Side-chain variants of a minibinder against a DOMON-like domain-containing protein

The target is a DOMON-like domain-containing protein from Pseudomonadota.

Target sequence, possibly a single domain: MSVIVLQPHPATPCAAIHRFQVRAGLDPSGRLALGYAVEGDIDGLLIPAPAAPGRADGLWRQTCCEAFLARPGLPGYLEFNFSPCGAWAAYRFRAYRAGMAVAEPAQPPLVQVHRTPYRLALSATVELRGLVPEPAGTGYRMALSAVVEDRDGGLSYWALAHPPGRPDFHHDHGFALVLSPSHP

Starting binder sequence: MSSESRKIAWVLRFIIEFFGIDDPEAIRELRREYLRQRREARRQAAERRGLSPAERRRAARDALRDVSDDR

All structures and binding outcomes described here are computed predictions, not measurements.

The Phe19Leu variant is predicted to bind less tightly than the starting design, which remains the running best. Phe19, in the binder's first helix, rests against the target's strand residues Gln112, His114, Ala121 and Ser123. The leucine variant cannot be placed reliably, so the idea that a smaller side chain underfills this patch is only an inference.

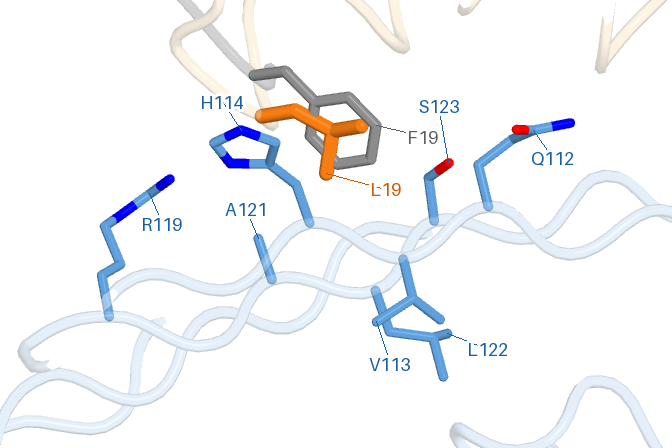
Phe19Leu near target Gln112, His114, Ala121 and Ser123, with the old side chain gray, the new one orange and target residues blue. In every panel, a dashed line is a polar contact in that particular model; only those that persist from model to model count as bonds in the text.

In the predictions, Glu40Ala appears neutral, and it is not kept. Neither side chain at this second-helix position holds a steady contact with the target, which probably explains the tolerance.

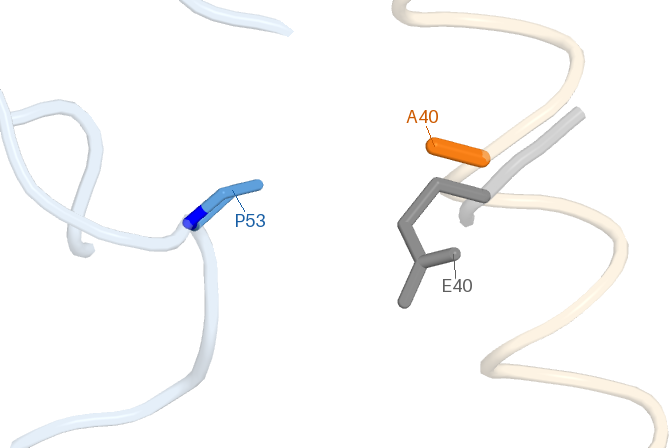
Glu40Ala with target Pro53.

When Lys7Arg is introduced, the modelled complex is tighter, and this variant becomes the running best. In the first helix, both side chains lie against target Ser29 and Arg31, close to the positive charges of Arg31 and Arg129. Arginine adds a hydrogen bond to target Ser29 and a salt bridge to Glu127. These may account for the gain, although binder Asp69 loses its salt bridge to target Arg97.

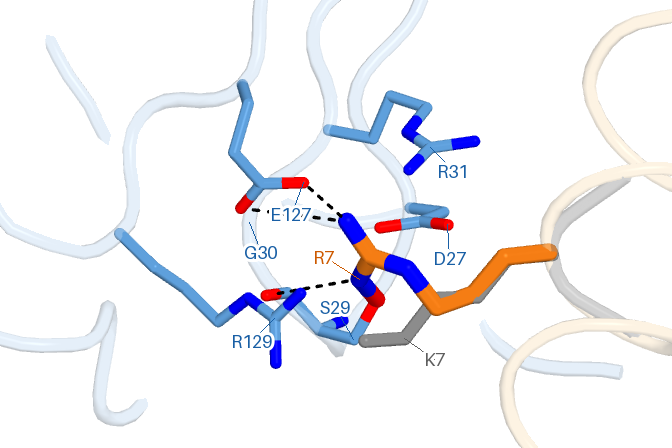
Lys7Arg with target Ser29, Arg31, Glu127 and Arg129.

With Phe19Trp, the binder is expected to bind much more tightly, and the edit is carried forward. Tryptophan keeps the phenylalanine's contacts, reaches target Val113 and forms a hydrogen bond to Ser123. Binder Ile15, Phe18 and Leu30 also gain packing against target Ser123, Val22 and Gln112, respectively. The larger indole ring, with its hydrogen-bond donor, plausibly suits this partly polar strand surface.

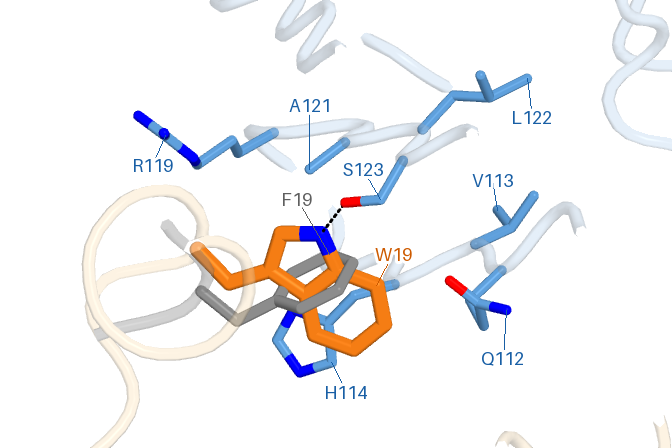
Phe19Trp with target Gln112, Val113, His114, Ala121 and Ser123.

The Arg42Lys variant is predicted to bind about as tightly as the running best and is set aside. Both residues only graze target Gln107 from the second helix, so charge and contact are essentially unchanged.

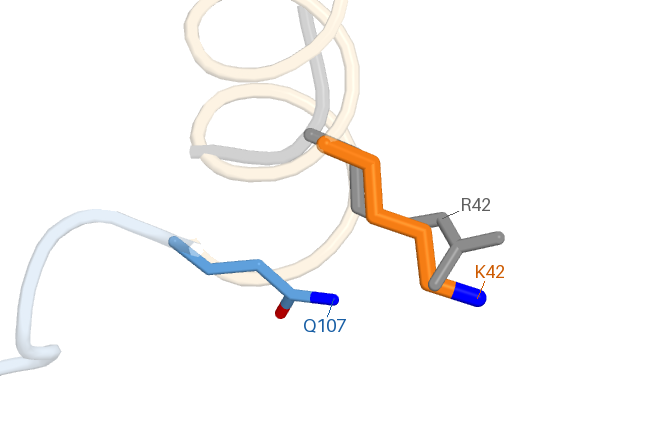
Arg42Lys with target Gln107.

Asp66Glu appears neutral for computed binding and is not adopted. Asp66, in the binder's C-terminal loop, scarcely reaches target Arg61. The longer glutamate forms a salt bridge and a backbone hydrogen bond with that residue and packs against target Asp57. Binder Leu64 meanwhile loses contact with target Tyr91, which may offset these additions.

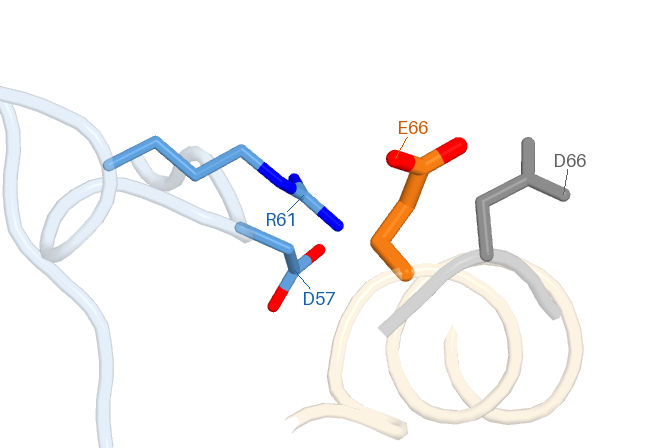
Asp66Glu with target Asp57 and Arg61.

When Trp10Tyr is introduced, the predicted complex is much weaker, so tryptophan stays. From the first helix, Trp10 covers target Gly25, Leu26, Asp27, Ala33 and Pro184, whereas tyrosine retains only Asp27 and Pro184. Small residues such as glycine and alanine leave room for a broad ring to lie against a sheet, and tyrosine apparently cannot cover the same area.

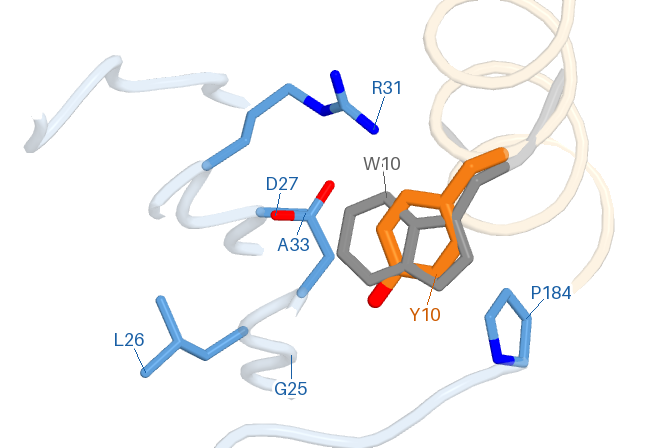
Trp10Tyr with target Gly25, Leu26, Asp27, Ala33 and Pro184.

With Ser68Arg, the binder is expected to bind about as tightly, and the running best is unchanged. This loop serine only brushes target Trp60 and Arg61. Arginine merely brushes Trp60, so its length and charge seem to find no partner.

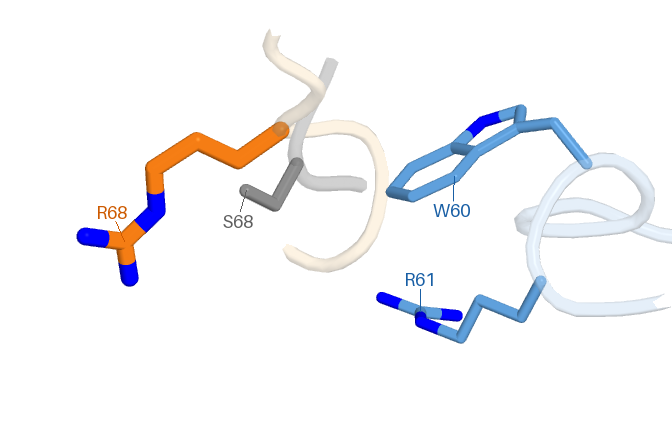
Ser68Arg with target Trp60 and Arg61.

The Ile21Asn variant is predicted to bind far less tightly than the running best and is dropped. Ile21, in the loop after the first helix, packs against target His114. Asparagine makes no lasting contact, and binder Trp19 also loses its packing against target Ser123. A hydrophobic residue here may both cover the histidine and help seat the nearby tryptophan.

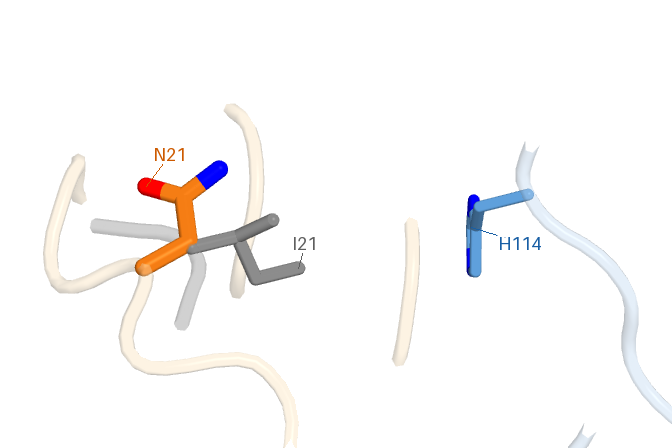
Ile21Asn with target His114.

Phe14Leu appears to compromise predicted binding and is not kept. Phe14, in the first helix, lies across target strand residues Arg23, Ala24, Ala33 and Leu34. Leucine gives these up and touches only target Met1, suggesting that a branched aliphatic group is a poor substitute for the flat ring.

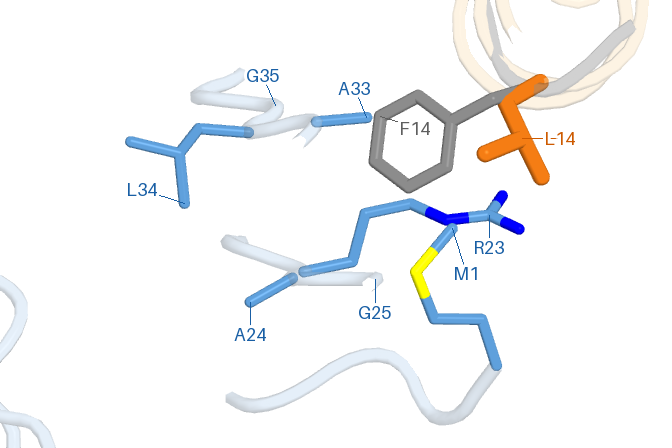
Phe14Leu with target Met1, Arg23, Ala24, Ala33 and Leu34.

When Arg38Asn is introduced, the computed complex is tighter, and the edit joins the running best. Arg38, in the second helix, makes only marginal contact with target Leu110. Asparagine packs against that leucine and hydrogen-bonds to target Gln107, while binder Gln37 and Ala41 gain packing against Leu110 and Gln107, respectively. The short, neutral amide may let the helix settle more snugly.

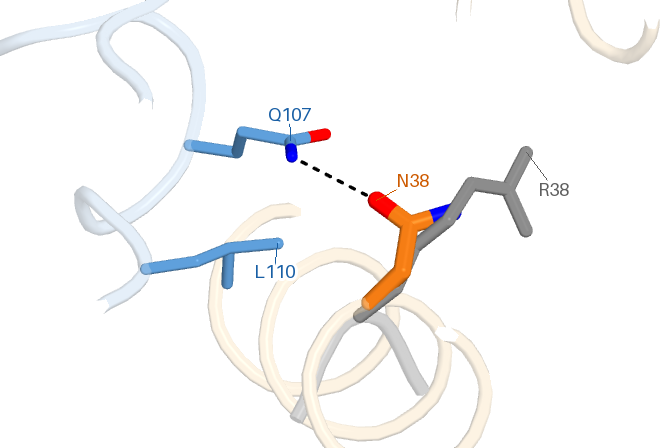
Arg38Asn with target Gln107 and Leu110.

With Ile15Trp, the binder is expected to bind much less tightly, so isoleucine is retained. Ile15 touches target Ser123 from the first helix, and tryptophan extends this contact to Gln112 and Ala124. Despite some gains elsewhere, binder Val11 and Trp19 lose their packing against target Thr125 and Val113, respectively, and binder Phe18 loses a backbone hydrogen bond to target Arg119. The added bulk probably disturbs the fit of its neighbours.

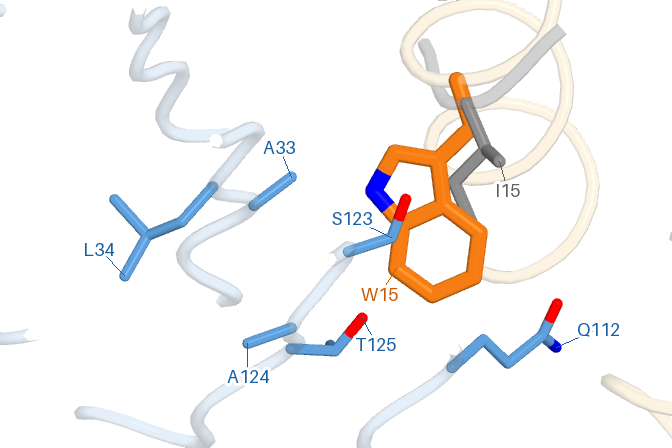
Ile15Trp with target Gln112, Ser123, Ala124 and Thr125.

The Ser68Arg variant, now built on the design carrying Asn38, is predicted to bind about as tightly as the running best and is again set aside. Either loop residue only skims target Trp60 and Arg61, consistent with a peripheral position.

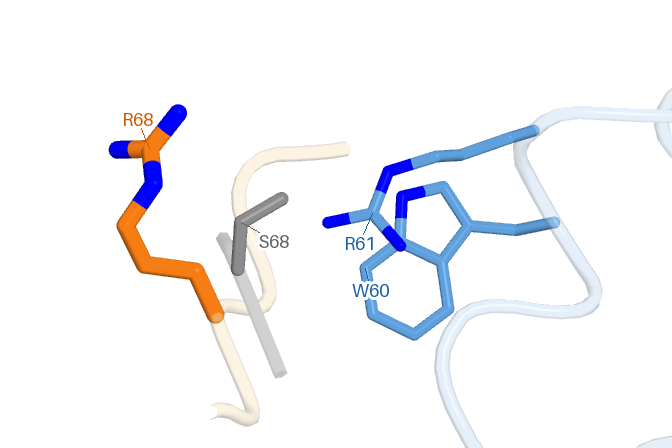
Ser68Arg beside target Trp60 and Arg61.

The reversion Arg7Lys appears neutral in the predictions, and Arg7 stays. Both side chains pack against target Ser29 and Arg31. In this background the arginine no longer shows its bonds to target Ser29 and Glu127, which may explain why its earlier advantage does not recur.

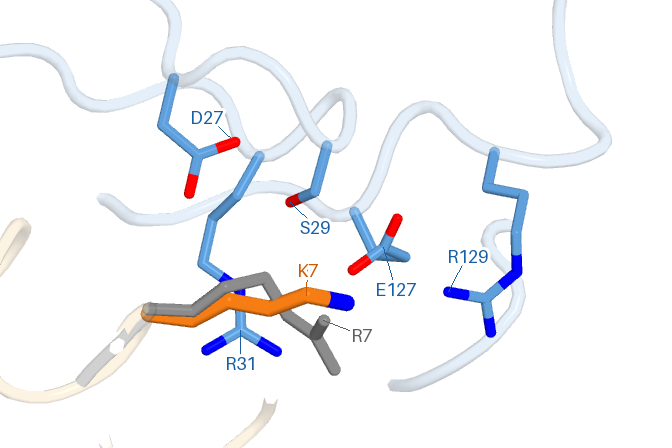
Arg7Lys with target Ser29, Arg31, Glu127 and Arg129.

When the reversion Trp19Phe is introduced, the modelled complex is weaker, and Trp19 is retained. Phenylalanine covers the same target residues, adds Leu122 and preserves a backbone hydrogen bond to Arg119. However, the hydrogen bond to target Ser123 disappears, as does the packing of binder Gln37 against target Leu110. Tryptophan's advantage may therefore lie partly in its polar contact.

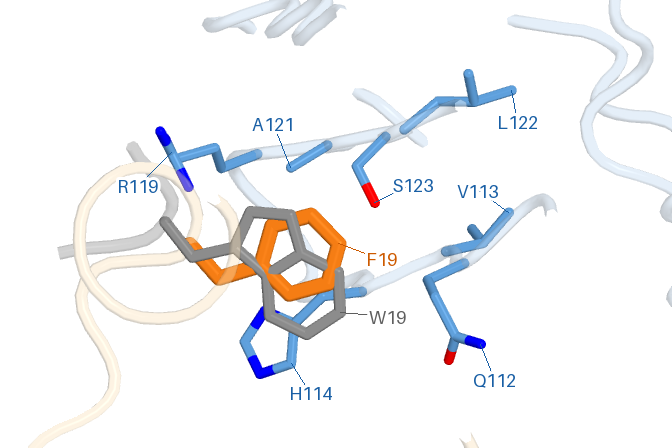
Trp19Phe with target Gln112, His114, Arg119, Leu122 and Ser123.

The best design overall is Lys7Arg/Phe19Trp/Arg38Asn. It is predicted to bind far more tightly than the starting design, and its interface is modelled with confidence.

Final binder sequence: MSSESRRIAWVLRFIIEFWGIDDPEAIRELRREYLRQNREARRQAAERRGLSPAERRRAARDALRDVSDDR

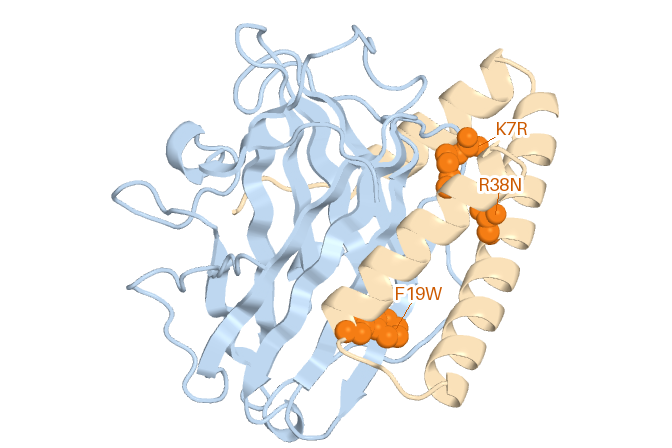
The final complex, with the target pale blue, the binder pale orange and the side chains changed by Lys7Arg/Phe19Trp/Arg38Asn as orange spheres.

The predictions favor a first helix that lays broad aromatic side chains on the target's strands. Binder position 10 prefers tryptophan to tyrosine, position 14 prefers phenylalanine to leucine, and position 19 ranks tryptophan above phenylalanine above leucine. They also favor hydrophobic Ile21 against target His114 and the compact amide of Asn38 beside target Gln107 and Leu110. Arginine at binder position 7 helps in the starting background but is interchangeable with lysine in the final one.

Binder Phe18, Leu64 and Val67 supply further modelled packing, and binder Arg71 forms salt bridges with target Glu66 and Glu79, though no variant tests these positions. The edits at binder positions 40, 42, 66 and 68 make little difference. The changes to avoid, by these predictions, are smaller side chains at positions 10, 14 and 19, a polar residue such as asparagine at 21, and tryptophan's bulk at 15.